# Tuning a minibinder against a putative nickel-responsive regulator

The target is a putative nickel-responsive regulator from Halobacteria.

Target sequence: MGVVSISMPDELEERIDTFADEHGYTGRSEVVREAVRNLMGEFEDKRLEDRELMAVVTVLFDYETTTVEEKMMHLRHDHESIVASNFHSHVGDRYCMELFVLEGQLEDISAFVGKVRATKDTLSVDYSVLPVDDINMFT

Starting minibinder: DETIAEVAESFIRSVNDSLAREALIELAYLVEKRGYSAKRFAKIARRAIKQVKRILRRIKRRSQ

Modelled complex:
């Protein structure tokens, strides 16, 4: 069992501790280990490899953060082969949501999501992936 | 044996948020255009609704 130190914003650290207390985790380390396993599992799921997939990606940002909107536009263009649809919506007084519908292989979807997650100044990024085919392999 | 339209209407009636309804309409259009089943649409719609609800919850917290 190794010990690692990880730097993070004070606000995030407090949120992890609160989450652990509220959801019955023994502490910060258990929450972090589970989160890391879940994240890595998303990109290592063999059931999704070599299949055509659909994904829904949602990005929340402040409307004053024009660099996020510009980056989303560039990502859409650079990945146009998998972006099946997208729309931009204003939410409340000062927020924007960009929603992407992707269709493609896991490798391409993973690369797009990774670039969205790496974008500075987003308020949240979330996505879901599922296979588009219904072929039953048991017959 | 529901159609995509029937499934979409069911989801739209169950959500109070205009943003969630907008996402449902866009997803229904895409799925119908590509010929996917109503069952597949329902799976995608449930995920999209959860993601939009997380966004709305986050916005509500930031407005406090």
């Amino acid at each position: 069992m190794g010990v690692v130190s990880i730097s993070m914003p004070d606000e995030l650290e407090e949120r992890i501790d609160t989450f652990a207390d509220e959801h019955g985790y023994t502490g910060r380390s258990e929450v972090v280990r589970e989160a890391v396993r879940n994240l890595m599992g998303e990109f290592e799921d063999k059931r999704l490899e070599d299949r055509e997939l659909m994904a829904v990606v949602t990005v929340l940002f402040d409307y004053e953060t024009t660099t996020v909107e510009e980056k989303m536009m560039h990502l859409r263009h650079d990945h146009e082969s998998i972006v099946a649809s997208n729309f931009h919506s204003h939410v409340g007084d000062r927020y924007c949501m960009e929603l992407f519908v992707l269709e493609g292989q896991l490798e391409d979807i993973s690369a797009f999501v990774g670039k969205v997650r790496a974008t500075k100044d987003t308020l949240s990024v979330d996505y879901s992936v599922l296979p588009v085919d219904d072929i039953n392999m048991f017959t | 044996d529901e159609t995509i339209a029937e499934v979409a209407e069911s989801f739209i009636r169950s959500v109070n948020d205009s943003l969630a309804r907008e996402a449902l309409i866009e997803l229904a259009y895409l799925v119908e255009k590509r010929g996917y089943s109503a069952k597949r649409f329902a799976k995608i719609a449930r995920r999209a609704i959860k993601q939009v609800k997380r966004i709305l919850r986050r916005i509500k917290r930031r407005s406090q």

Every structure and every shift in binding described here comes from computation, not from measurement.

## 1. E22→D/R34→K

In the binder's second helix, E22 rests on target F87 and hydrogen-bonds to target S89, while R34 forms a salt bridge with target E103. If only improvements are worth keeping, does E22→D/R34→K qualify?

It doesn't; predicted binding is flat. The shorter D22 still reaches F87 but loses the hydrogen bond, and K34 preserves the salt bridge. Both substitutions conserve charge, which probably limits their effect. The starting sequence remains the working design.

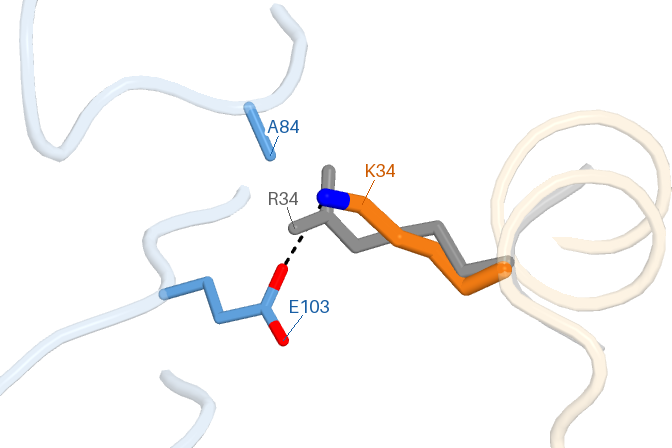
R34→K beside target A84 and E103, with the old side chain gray, the new one orange and target residues blue. These views use one predicted model apiece and draw its polar contacts as dashes; the text follows the consensus of the predictions, so the two can differ.

## 2. L30→E/Y36→L/I44→A

Binder L30 lies against target A84 and V101. The loop residue Y36 contacts target M54 and V132 and hydrogen-bonds to E103, while I44, in the third helix, covers target M54 and L130. Is this variant likely to gain or lose affinity?

It is predicted to lose a great deal. E30 meets target S85 instead, and L36 and A44 only graze the surface. Stripping hydrophobic cover from M54 is a plausible cause, though the three effects can't be separated.

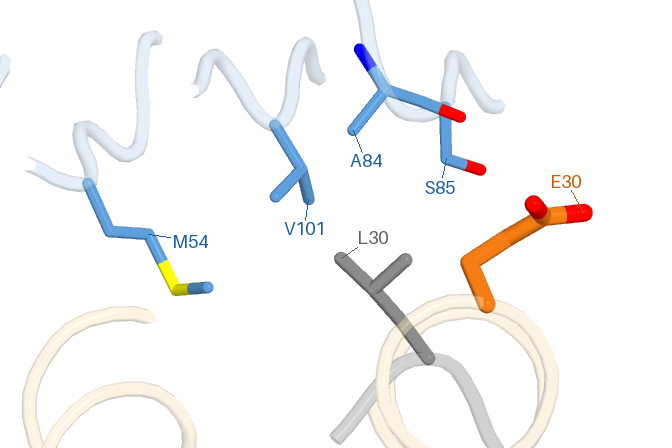
L30→E with target M54, A84, S85 and V101.

## 3. V31→F/R47→H

Binder V31 hardly reaches target M54, and R47 lies across target S128 and L130. Does V31→F/R47→H push affinity up or down?

Up, according to the prediction, and both substitutions enter the working design. The larger F31 settles against M54, while H47 keeps the arginine's contacts and adds a hydrogen bond to S128. Either the fuller hydrophobic packing or the new bond could be responsible.

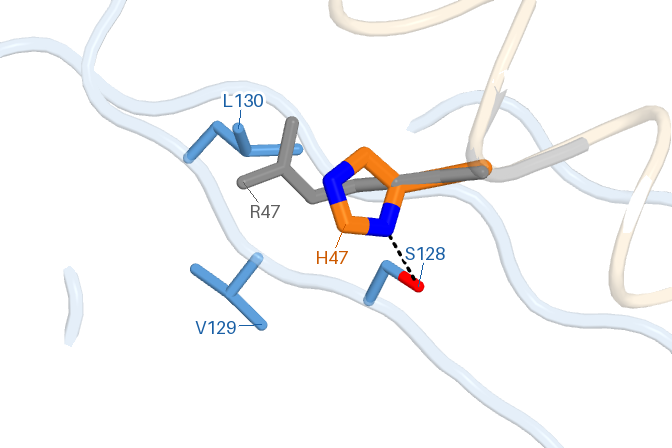
R47→H with target S128, V129 and L130.

## 4. L30→Y/Q51→N/R58→M

Binder L30 sits by target A84 and V101. In the third helix, Q51 hydrogen-bonds to target V56, T58 and S128, and R58 leans on target L60 and S124. Which binds more tightly, this variant or the working design?

The working design, by a wide predicted margin. N51 touches target T58 and D126 but loses the hydrogen bonds and its packing against V56 and Y127, so it may be too short. M58 keeps only S124, and a new bond from Y30 to target E103 evidently doesn't compensate.

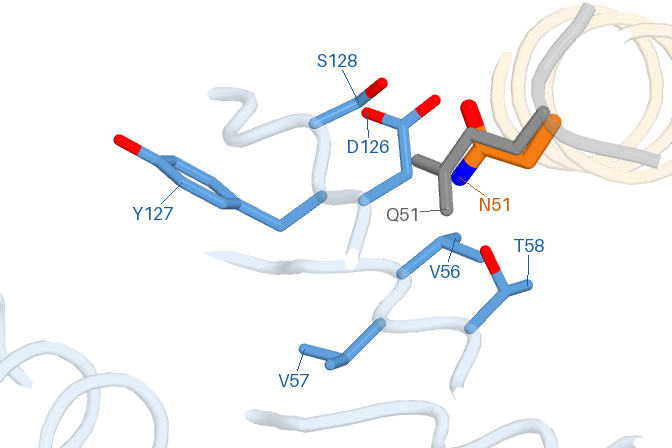
Q51→N among target V56, T58, D126, Y127 and S128.

## 5. E26→Q/K50→A/Q51→L

Binder E26 rests on target F87, K50 has no lasting contact, and Q51 holds its hydrogen bonds to the target's strands. Is binding worse or better with E26→Q/K50→A/Q51→L?

Better, as modelled, and this becomes the working design. Q26 stays on F87 and A50 remains unengaged. L51 gives up the hydrogen bonds yet fits against target V56, T58, D126 and Y127, while binder R58 gains a salt bridge to D126. Filling this space may matter more than bonding within it, since leucine is cheaper to pull out of water than glutamine.

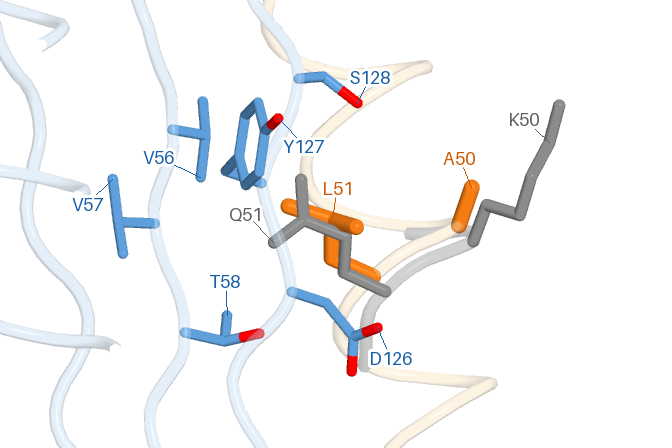
Q51→L and K50→A with target V56, T58, D126 and Y127.

## 6. L27→V/A48→G

Binder L27 brushes target V101, and A48 sits against target V56. True or false: would L27→V/A48→G outperform the working design?

False; the two are expected to tie, so nothing is carried forward. V27 contacts V101 more firmly, as does binder F31, while L30 lets go of it and G48 nearly loses V56. The gains and losses may simply cancel.

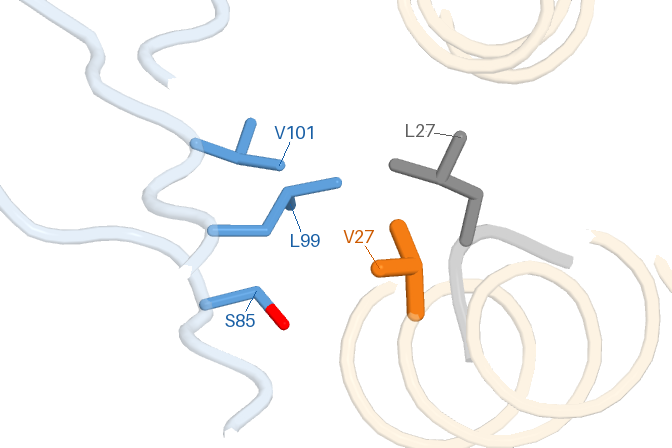
L27→V near target S85, L99 and V101.

## 7. R40→M/R58→N/R62→K

Binder R40 hydrogen-bonds to the backbone of target V132, R58 pairs with target D126, and R62 lies on target Y95 and L123. On a budget reserved for tighter binders, does replacing all three make the cut?

It doesn't; computed binding stays level. N58 and K62 retain only faint contacts, but M40 nestles among target M54, V132, I135 and M137. That hydrophobic packing may offset the lost salt bridge.

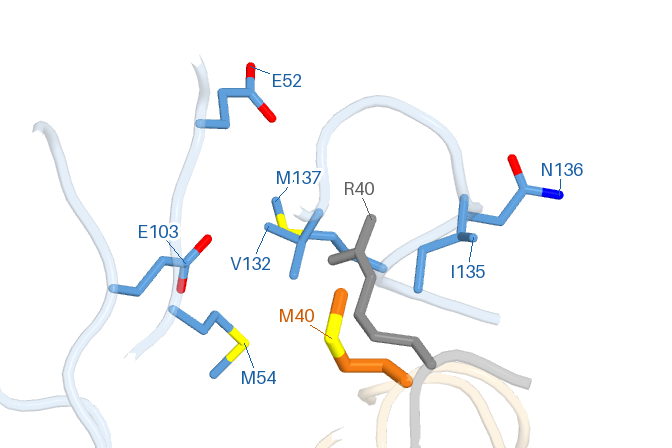
R40→M with target M54, V132, I135 and M137.

## 8. R40→Q/R58→D

Binder R40 again starts on target V132, and R58 on target S124 and D126. Should we expect R40→Q/R58→D to gain or lose affinity?

The prediction is a loss. Q40 preserves the backbone hydrogen bond but not the packing against V132. D58 shifts to target L60 and forfeits the salt bridge. A negative charge near D126 is probably unwelcome, and position 40 offers no new packing in return.

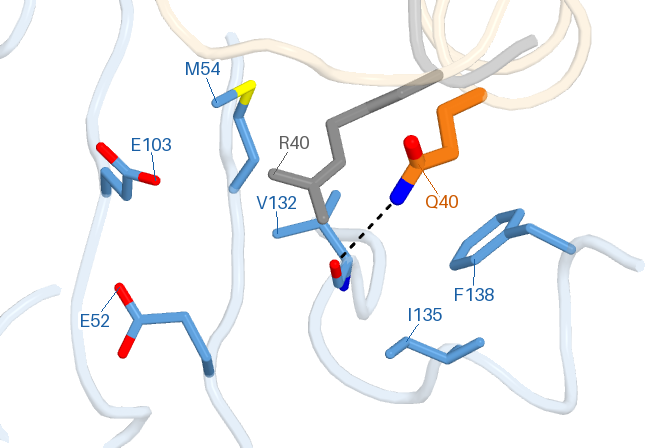
R40→Q with target E52, M54, E103 and V132.

## 9. Y36→F/S37→A

In the binder's loop, Y36 touches target M54 and hydrogen-bonds to target E103, while S37 has no regular partner. Which way does Y36→F/S37→A move affinity?

Down, in the computed comparison. F36 keeps its ring on M54 but lacks the hydroxyl that bonds to E103, and A37 just skims target M137. The missing hydroxyl is the likeliest explanation, although replacing serine could also alter the loop.

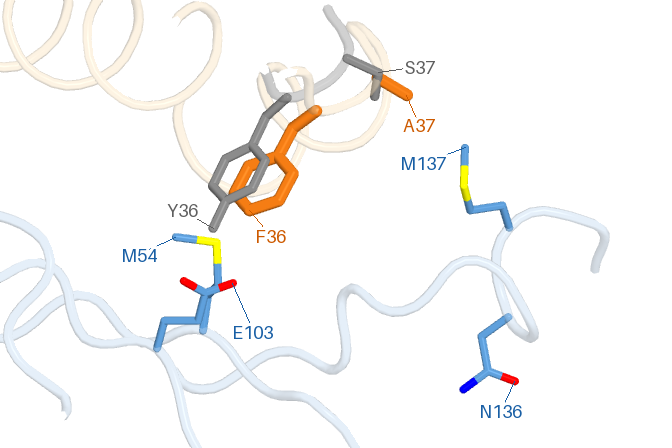
Y36→F and S37→A with target M54, E103, N136 and M137.

## 10. E22→I/R34→H

Binder E22 contacts target F87 and S89, while R34 rests on target A84 and pairs with E103. Between E22→I/R34→H and the working design, which holds the target more tightly?

Neither; they look equivalent in the prediction, and the working design stands. I22 keeps the F87 contact without the S89 hydrogen bond, and H34 loses the salt bridge. Both polar interactions seem dispensable, perhaps because water competes well for them.

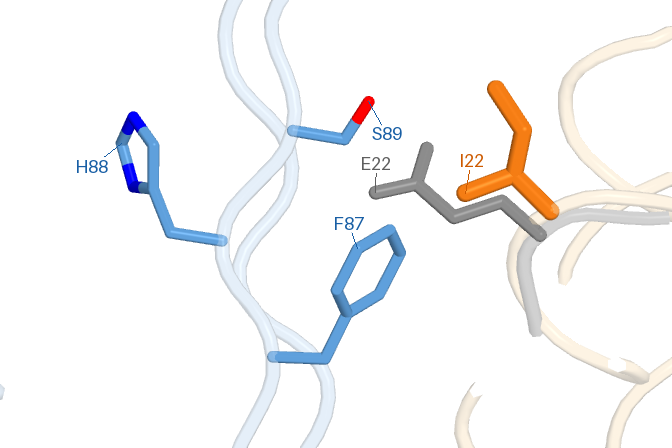
E22→I beside target F87, H88 and S89.

## 11. E22→L/F31→I/R58→H

Binder E22 meets target F87 and S89, F31 covers target M54, and R58 bridges to target D126. Does binding get better or worse with these three substitutions?

It is modelled as worse. L22 leaves F87, I31 leaves M54, and H58 lies on target L60 and S124 without a salt bridge. Positions 22 and 58 have each changed in a neutral variant, which casts some suspicion on losing the F31 ring, but all three may contribute.

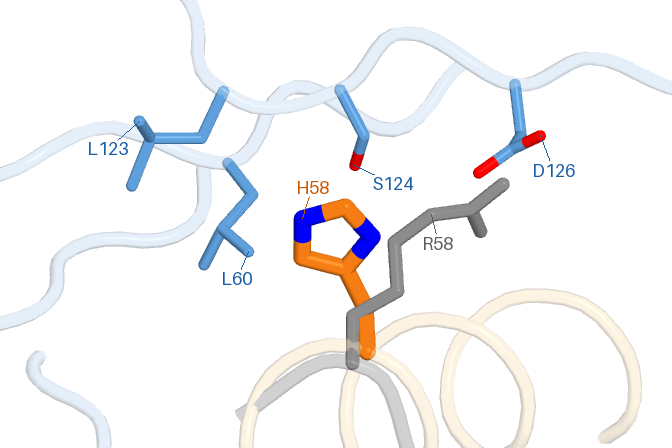
R58→H with target L60, L123, S124 and D126.

## 12. R40→E/L56→Q

Binder R40 holds target V132, and L56 only glances off target V91. Is it true that R40→E/L56→Q would beat the working design?

No, it is predicted to underperform. E40 loses the backbone hydrogen bond and most contact with V132, while Q56 remains marginal. Target E52 and E103 lie near position 40, so charge repulsion is a reasonable inference.

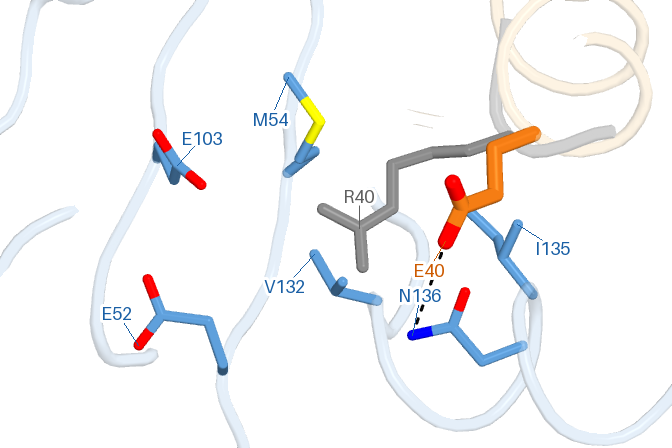
R40→E with target E52, M54, E103 and V132.

## 13. A48→S/I55→M

Binder A48 touches target V56, and I55 fits among target T58, L60 and M97. With room only for improvements, does A48→S/I55→M earn a place?

It doesn't; predicted binding falls sharply. S48 hardly meets V56, M55 loses T58, and binder R62 comes off target Y95. A polar serine beside valine or a flexible methionine could be costly, but these modest contact changes don't explain so large a drop.

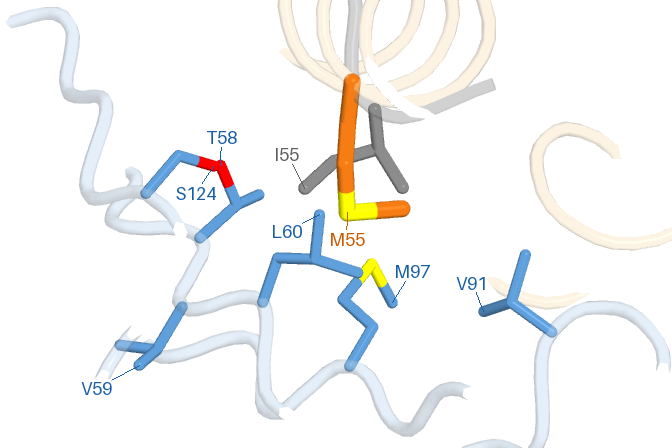
I55→M among target T58, L60, V91 and M97.

## 14. L30→D/S63→E

Binder L30 contacts target A84, S85 and V101, while S63, near the binder's end, has no stable partner. Is affinity likely to rise or fall with L30→D/S63→E?

It is expected to rise, and both substitutions join the working design. D30 hydrogen-bonds to S85, and E63 rests on target Y95. Binder F31, R34 and Y36 also gain contacts with target V101, V83 and A84, respectively. A short polar residue at 30 may let its neighbours settle closer, though E63 could share the credit.

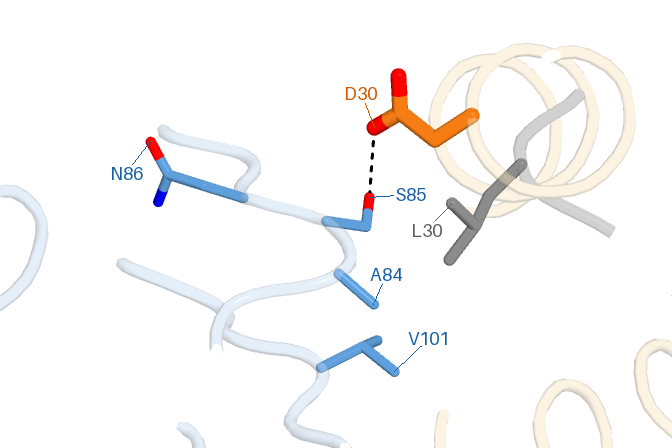
L30→D with target A84, S85, N86 and V101.

## 15. R34→Y/I55→L/E63→D

Binder R34 now bonds to the backbone of target V83 and A84. I55 sits on target T58, L60 and M97, and E63 on target Y95. Does this variant send affinity up or down?

Neither way, the prediction suggests, so it is set aside. Y34 loses the backbone bonds and L55 loses T58, while D63 adds a hydrogen bond to Y95 and a salt bridge to target R94. Those additions may balance the losses.

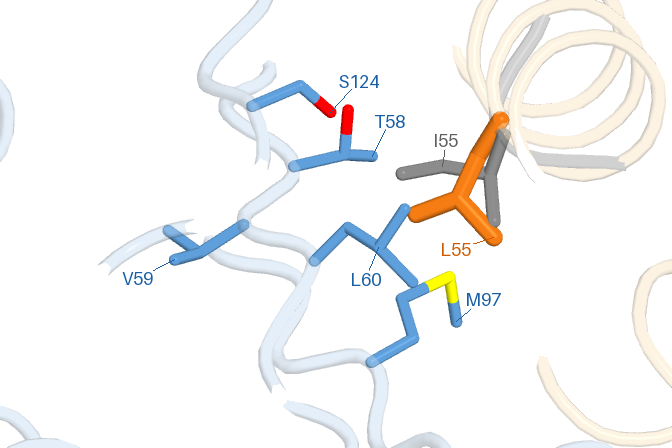
I55→L with target T58, L60 and M97.

## 16. D30→S/A48→M

Binder D30 hydrogen-bonds to target S85, and A48 now only brushes target V56 and L99. Which is the tighter binder, D30→S/A48→M or the working design?

Neither; their computed binding is comparable, and the working design stays. S30 keeps the S85 bond, hinting that a negative charge isn't essential there. M48 reaches V56 and L99, but binder Y36, I44 and V52 each shed a contact, possibly cancelling the benefit.

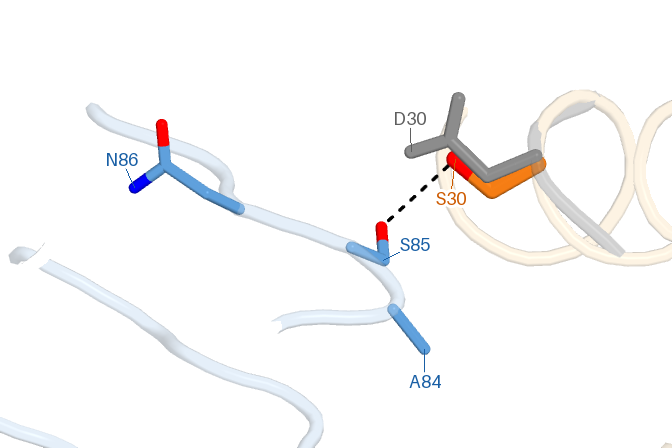
D30→S beside target A84, S85 and N86.

## What this target wants from a binder

The best design is variant 14, which carries E26→Q/L30→D/V31→F/R47→H/K50→A/Q51→L/S63→E and is predicted to bind far better than the start.

Final sequence: DETIAEVAESFIRSVNDSLAREALIQLAYDFEKRGYSAKRFAKIARHAIALVKRILRRIKRREQ

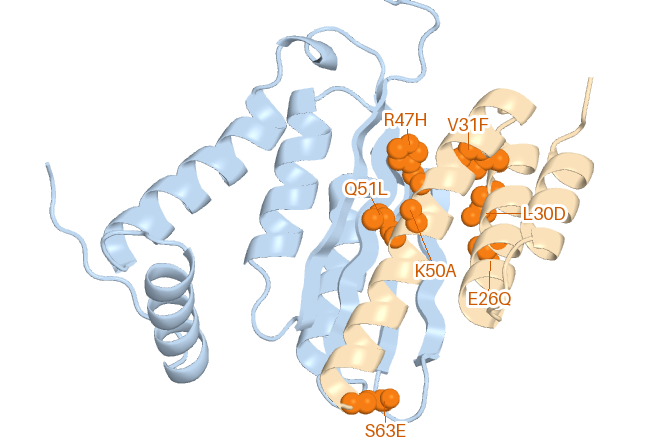
The final complex, with the target pale blue, the binder pale orange and side chains that differ from the start as orange spheres.

The predictions favor hydrophobic side chains laid across the target's strands. Binder F31, Y36 and I44 gather on target M54, L51 covers target V56 and T58, and I55 and I59 meet target L60. Binder positions 22, 23 and 26 rest on target F87. Because substitutions always come in groups here, individual preferences remain inferences.

The favored polar partners are tyrosine at binder position 36 for target E103, histidine at 47 for target S128, and aspartate or serine at 30 for target S85. Arginines at 40 and 58 suit nearby target acids, though a variant with methionine at 40 holds level without either. Positions 22 and 34 appear more forgiving.

The predictions argue against acidic residues at binder positions 40 and 58, smaller side chains around target M54, removal of the Y36 hydroxyl, asparagine at 51, and the combination of serine at 48 with methionine at 55.